Substitutions in a nanobody against an ArnR1-like winged helix-turn-helix protein

The target is an ArnR1-like winged helix-turn-helix domain-containing protein from Methanosarcinaceae.

Target sequence: MLEEDDLDHMIMAKPSERERVKMEHEFMHKAASHPVRRQLIKKIGAFGSTKDEIQQDTDIDDKLFKYHTEYLMNGDLLNLVNGKYFLTEKGLELLSNIN

Starting nanobody, numbered sequentially rather than by an antibody scheme: EVQLVESGGRLVRTGGSLRLSCAASGDIFSIIALGWFRQAPGKEREVVAEILAAGDGTWHADFVKGRFTISRDNAKNTVYLQMNSLKPEDTAVYYCAAATRDPGGETVIHWGQGTQVTVSS

Computed backbone of the complex, before any changes:
């Protein structure tokens, strides 16, 4: 009884620095695991790209584009600024790992 | 301000090789990435290759993979594009570019004047 209550408090506690680093590393790996997300990150690059520039000469339709850009934005890997997509600092780190 | 000066563009035969250079000067410590872009007649400017200012991260567009290589010499503040197995489709003005990030997190892009590469049959 007390051990289960203690486990519940541990589950609800803020993650340690080591746990945060592990969760971040696992998220970055998962973000890079999908071929569409890899293609988006490469097309955006360090210099940014519009939606039209990203989709040109690719098989990425609007549904795939929306799903995966939102995935990257929710993970703080991608920003949209004045109609142009830019990689964040974390996004640039990811770009360097997929080549 | 960042200044970029490209050199090395010229006429070359199909199958030939060429190395482009881009010397960076000015506020070079603000640069987060350098890159090569190209613009062929009647086409939009497109990325060819990028290199991060820190670390060894590089990447290349699929249409040049295995043929072109971006590299840098930090002592000379110079980035290179080695172009091998050139095709007529590679004919374009090649631009060096630098990305800097301002304190607000916005990316600012700086362009060189461009250097013409012409690949003949």
């Amino acid at each position: 009884m007390l051990e289960e209550d203690d486990l519940d408090h541990m589950i609800m506690a803020k993650p340690s620095e080591r746990e945060r680093v592990k969760m971040e590393h696992e998220f970055m790996h998962k973000a890079a695991s999908h071929p569409v997300r890899r293609q988006l990150i490469k097309k955006i690059g360090a210099f940014g790209s519009t939606k039209d520039e990203i989709q040109q000469d690719t098989d990425i339709d609007d549904k795939l584009f929306k799903y995966h850009t939102e995935y990257l934005m929710n993970g703080d890997l991608l920003n949209l600024v004045n109609g142009k997509y830019f990689l964040t600092e974390k996004g640039l780190e990811l770009l360097s790992n997929i080549n | 301000e960042v200044q970029l000066v490209e050199s090395g563009g010229r006429l070359v035969r199909t199958g030939g090789s060429l190395r482009l250079s881009c010397a960076a000067s000015g506020d070079i410590f603000s640069i987060i990435a350098l890159g090569w872009f190209r613009q062929a007649p009647g086409k939009e400017r497109e990325v060819v290759a990028e290199i991060l200012a820190a670390g060894d991260g590089t990447w290349h567009a699929d249409f040049v993979k295995g043929r072109f290589t971006i590299s840098r010499d930090n002592a000379k503040n110079t980035v290179y594009l080695q172009m091998n197995s050139l095709k007529p489709e590679d004919t374009a003005v090649y631009y060096c570019a630098a990305a800097t990030r301002d304190p607000g997190g916005e990316t600012v892009i700086h362009w060189g004047q461009g250097t013409q590469v012409t690949v003949s049959s």

Every structure and binding outcome described here is predicted by computation, not measured.

The first variant makes two substitutions in the starting nanobody, L52F in CDR2 and R101T in CDR3. L52 rests against target S96, and R101 hydrogen-bonds to the backbone of target L87. The variant is predicted to bind far worse, so the start remains the working design. No reliable complex emerges, and either change could be responsible.

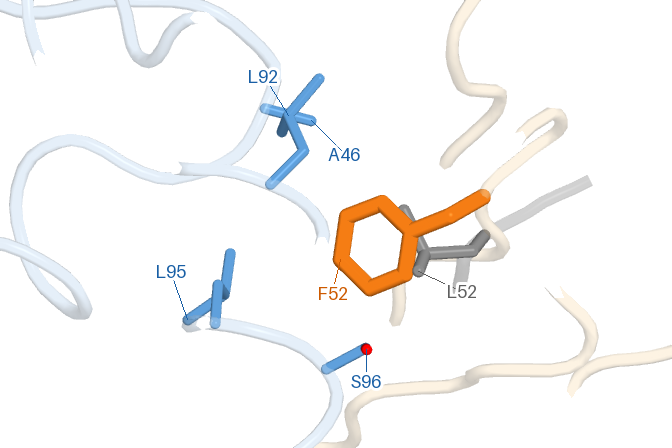
L52F near target L92, L95 and S96, with the old side chain gray, the new one orange and target residues blue. Throughout, dashed lines are the polar contacts of just the one model drawn; the text counts only contacts that most of the models share.

T58V changes a CDR2 threonine that has no consistent contact with the target. Predicted binding is essentially unchanged, and T58 stays. V58 makes a backbone hydrogen bond to target N99, which brings no evident benefit.

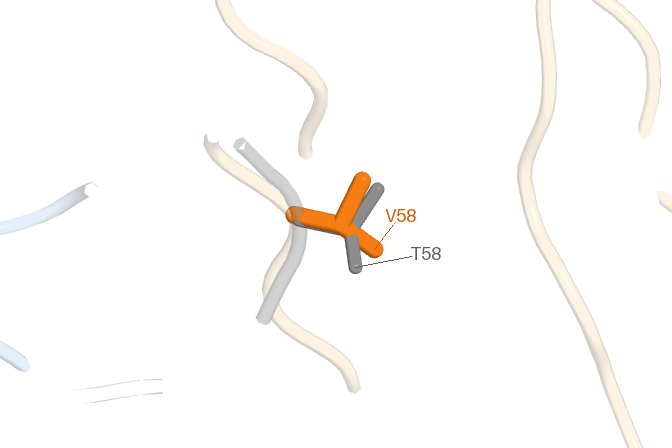
T58V, with no target residue near enough to draw.

I109Y replaces a CDR3 isoleucine that lies against F47, a phenylalanine in a target loop. The variant ranks far worse. The nanobody can no longer be placed with confidence, perhaps because tyrosine is too long or too polar for the space beside F47.

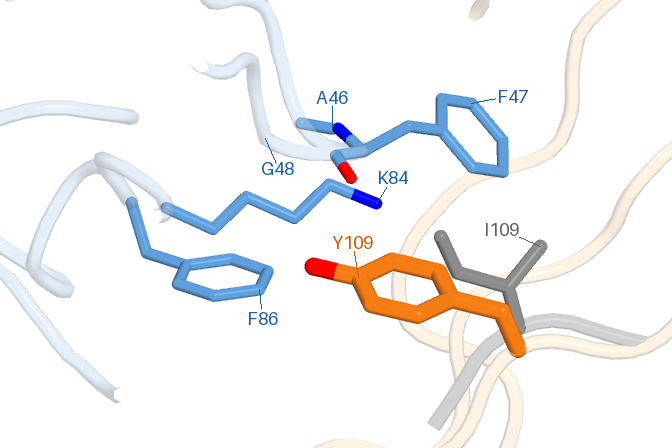
I109Y laid onto the earlier design's pose, near target F47, G48 and F86.

A99Y alters another CDR3 residue touching target F47. Predicted binding is greatly reduced, with no well-defined complex. Alanine's methyl group probably leaves room for the target's ring that a tyrosine would take up.

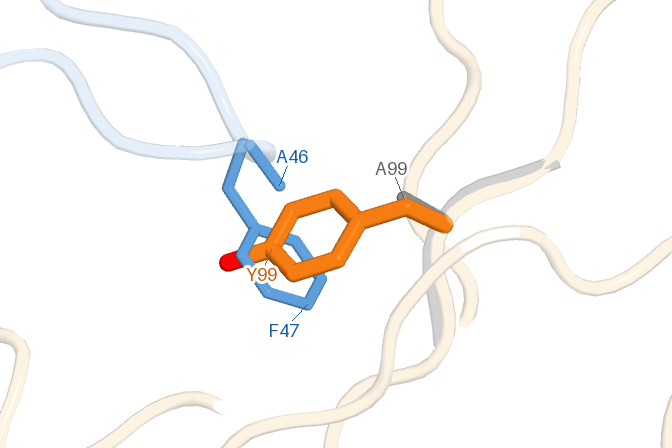
A99Y laid onto the earlier design's pose, beside target A46 and F47.

R101Y exchanges the arginine that bonds to the backbone of target L87 for an aromatic residue. This variant is predicted to bind better and becomes the working design. Y101 hydrogen-bonds to the backbone of target L87 and T88 and leans on E89, while nanobody I32 gains contact with target L92. A flat ring may fit this stretch, where a strand leads into a helix, better than a flexible charged chain.

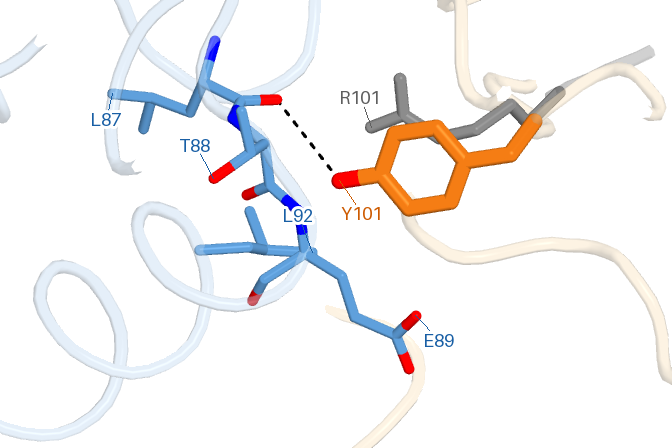
R101Y with target L87, T88, E89 and L92.

E50Y and T107Y come together. E50, in CDR2, hydrogen-bonds to the backbone of target A46 and touches F47, while T107, in CDR3, sits against target F86 on a strand. The pair ranks worse than the working design and is dropped. Both tyrosines preserve the old contacts, Y50 adds packing against target G45 and A46, and Y107 bonds to the A46 backbone. The contacts therefore do not explain the decline: touching more of the target need not improve a design.

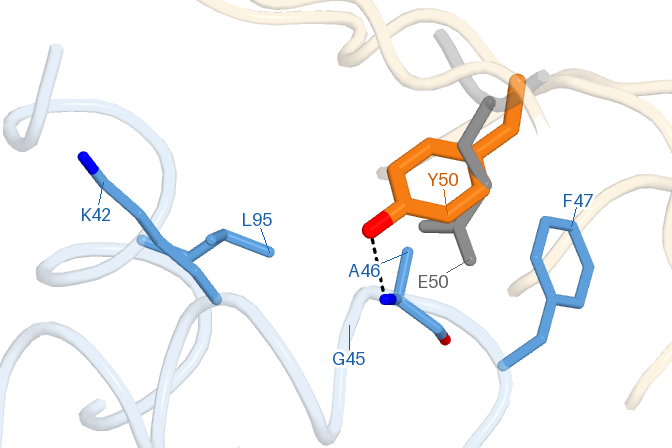
E50Y with target G45, A46 and F47.

Y101P puts proline in place of the tyrosine that engages target L87, T88 and E89. Predicted binding is reduced, and Y101 stays. P101 has no lasting contact with the target. Nanobody W59 now reaches target L95, and nanobody E106 reaches target F86, but these gains apparently cannot make up for the tyrosine.

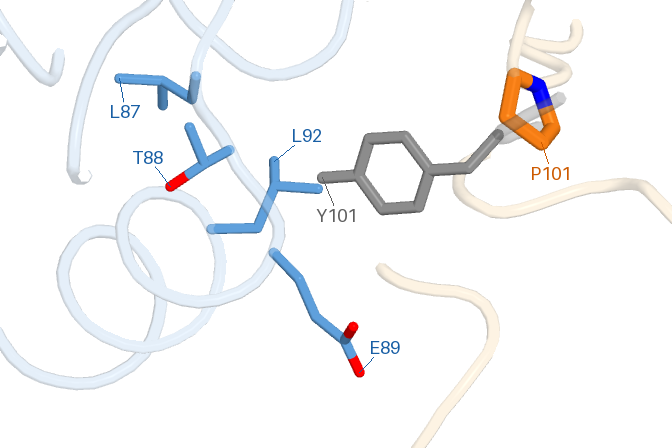
Y101P with target L87, T88, E89 and L92.

W59D and A99F change a CDR2 tryptophan that only grazes target K42 and the alanine against target F47. The variant ranks far worse and yields no dependable binding arrangement. Crowding at position 99 would agree with A99Y, although the new aspartate may also contribute.

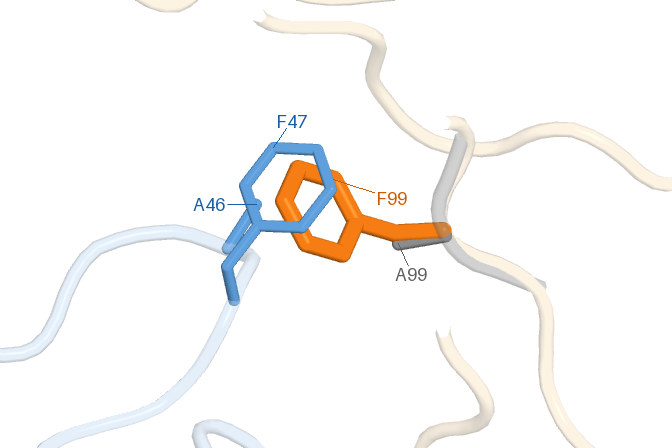
A99F laid onto the earlier design's pose, beside target A46 and F47.

A99F is next combined with I109F, making two of the residues that touch target F47 aromatic. This variant is predicted to bind far worse, and its position on the target is uncertain. Aromatic rings can stack favorably, but they need space, which seems to be lacking here.

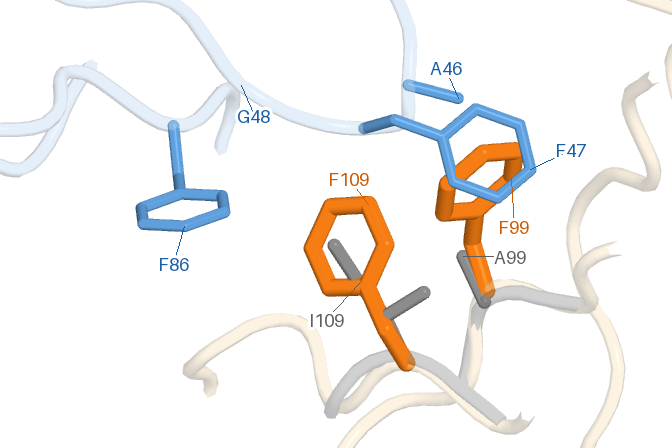
A99F and I109F laid onto the earlier design's pose, near target F47 and F86.

I32T changes the CDR1 residue against target L92, and A98Y changes a CDR3 residue that just brushes target F47. Predicted binding is improved, and both substitutions enter the working design. T32 still meets L92, and Y98 remains marginal to F47. Elsewhere, framework residue D62 comes near target D57, a normally unfavorable pairing of negative charges. These contacts do not account for the gain, and neither substitution can be credited alone.

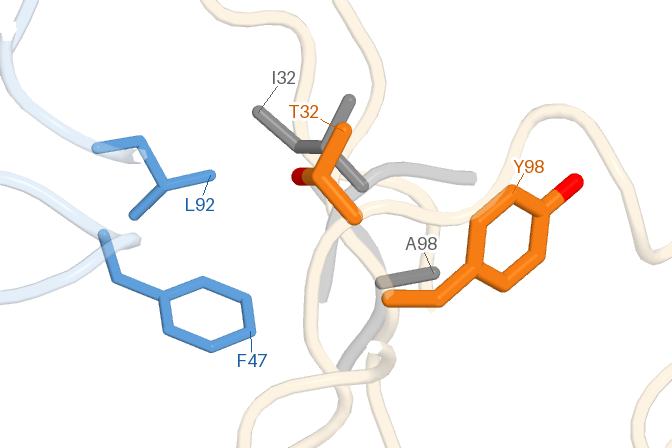
I32T and A98Y with target F47 and L92.

A54L in CDR2 and A97V in CDR3 enlarge two alanines that lightly touch target S96 and F47, respectively. The variant ranks far worse, with no convincing complex. Valine may crowd F47, but its effect cannot be separated from that of the leucine.

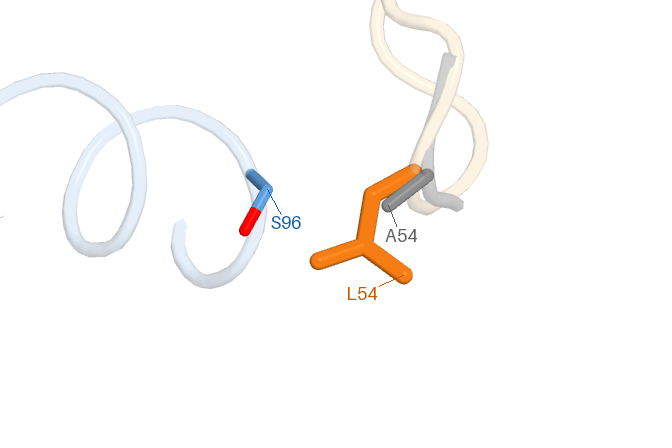
A54L laid onto the earlier design's pose, beside target S96.

E50F replaces the glutamate that bonds to the backbone of target A46 and lies against F47. Predicted binding is sharply reduced, and the nanobody has no reliable placement. Tyrosine at this position kept both the hydrogen bond and a defined complex, albeit in a different background. Phenylalanine lacks its hydroxyl, which suggests that this target loop needs a polar partner.

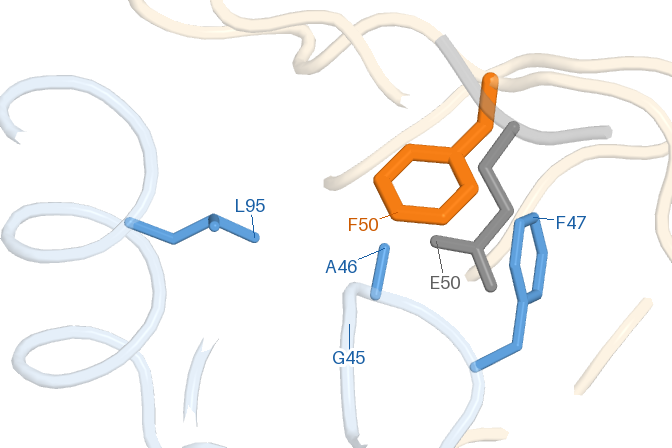
E50F with target G45, A46, F47 and L95.

L34M and G55N alter a CDR1 leucine at the fringe of target F47 and a CDR2 glycine with no regular target contact. The variant ranks better and becomes the working design. M34 is still peripheral, whereas N55 nestles against target S96 and hydrogen-bonds to its backbone. This added contact with the helix is a plausible reason for the gain, though G55N is not tested alone.

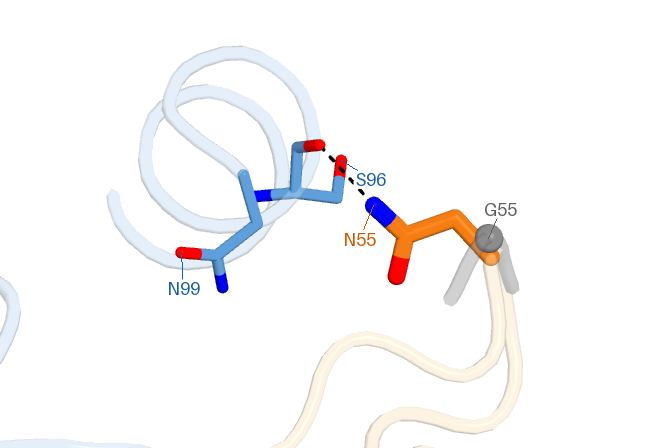
G55N with target S96 and N99.

A99L is paired with Y101N. A99 touches target F47, while Y101 now lies along target T88, E89 and L92 and bonds to the backbone of L87 and T88. The variant is predicted to bind far worse, and no trustworthy complex results. Added bulk beside F47 and the loss of the tyrosine ring could each be to blame.

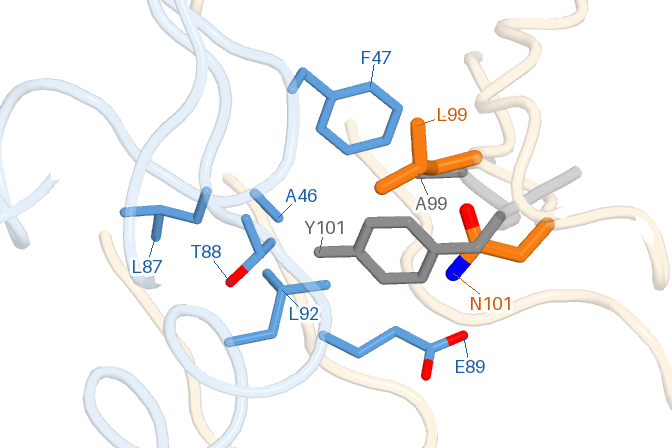
Y101N and A99L with target F47, L87, T88, E89 and L92.

Y101F removes only the hydroxyl from the tyrosine that bonds to target L87 and T88. Predicted binding is about the same, and the working design keeps Y101. F101 loses the hydrogen bonds but still covers target T88, E89 and L92. Ring packing thus appears to supply most of the benefit at this position.

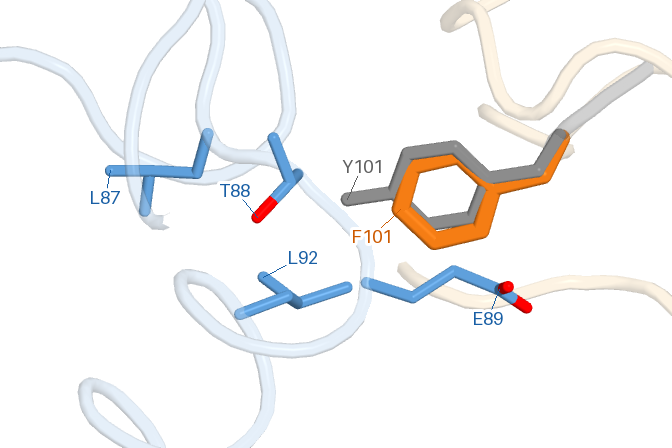
Y101F with target L87, T88, E89 and L92.

E50Q and A99L change two neighbors of target F47, of which E50 also bonds to the backbone of target A46. The variant ranks far worse. Q50 keeps the hydrogen bond, and both new residues touch A46 and F47, but nanobody T32 loses target L92 and nanobody A97 loses F47. Leucine may be accommodated only by shifting the interface, although removing the charge at position 50 could matter too.

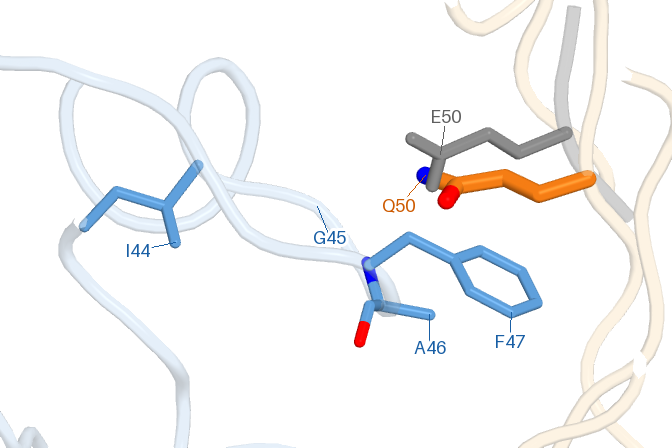
E50Q with target I44, G45, A46 and F47.

Y101I and T107R replace the ring lying along target T88, E89 and L92 and the threonine against target F86. Predicted binding is greatly reduced, and the complex is poorly defined. Branched isoleucine may be a poor stand-in for a flat ring, or arginine may be too large beside F86.

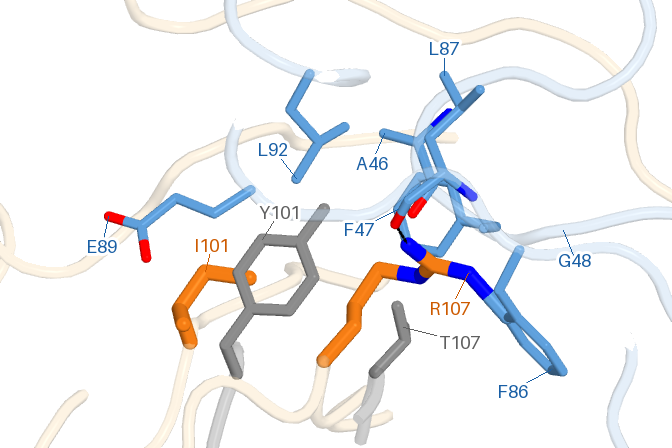
T107R and Y101I with target F47, F86, L87, E89 and L92.

The best design overall carries I32T, L34M, G55N, A98Y and R101Y. It is predicted to bind far better than the start, and its interface is modelled with confidence.

Its sequence is: EVQLVESGGRLVRTGGSLRLSCAASGDIFSITAMGWFRQAPGKEREVVAEILAANDGTWHADFVKGRFTISRDNAKNTVYLQMNSLKPEDTAVYYCAYATYDPGGETVIHWGQGTQVTVSS

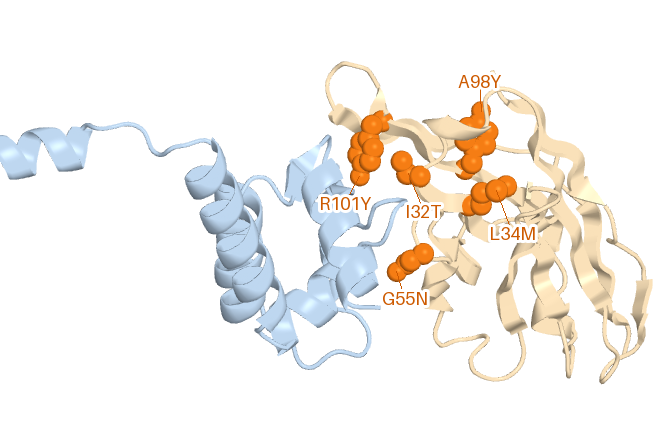
The whole final complex, with the target pale blue, the nanobody pale orange and side chains that differ from the start as orange spheres.

The predictions favor a binder that surrounds target F47 without crowding it, here using nanobody A33, F37, E50, A97, A99 and I109. They favor alanine at 99 and isoleucine at 109, since every variant enlarging either ranks far worse. Alanine at 97 also looks the safer choice, on the evidence of one paired change. At 50 they favor glutamate, bonded to the backbone of target A46.

Along target L87 to L92, the predictions favor an aromatic ring at nanobody position 101, with tyrosine and phenylalanine about equal. Threonine at 107 appears to suit target F86, and asparagine at 55 to suit target S96, although both positions are varied only in pairs, as are 32, 34 and 98. The changes to avoid are extra bulk directly against target F47, a side chain at 50 that cannot hydrogen-bond, and loss of the aromatic ring at 101.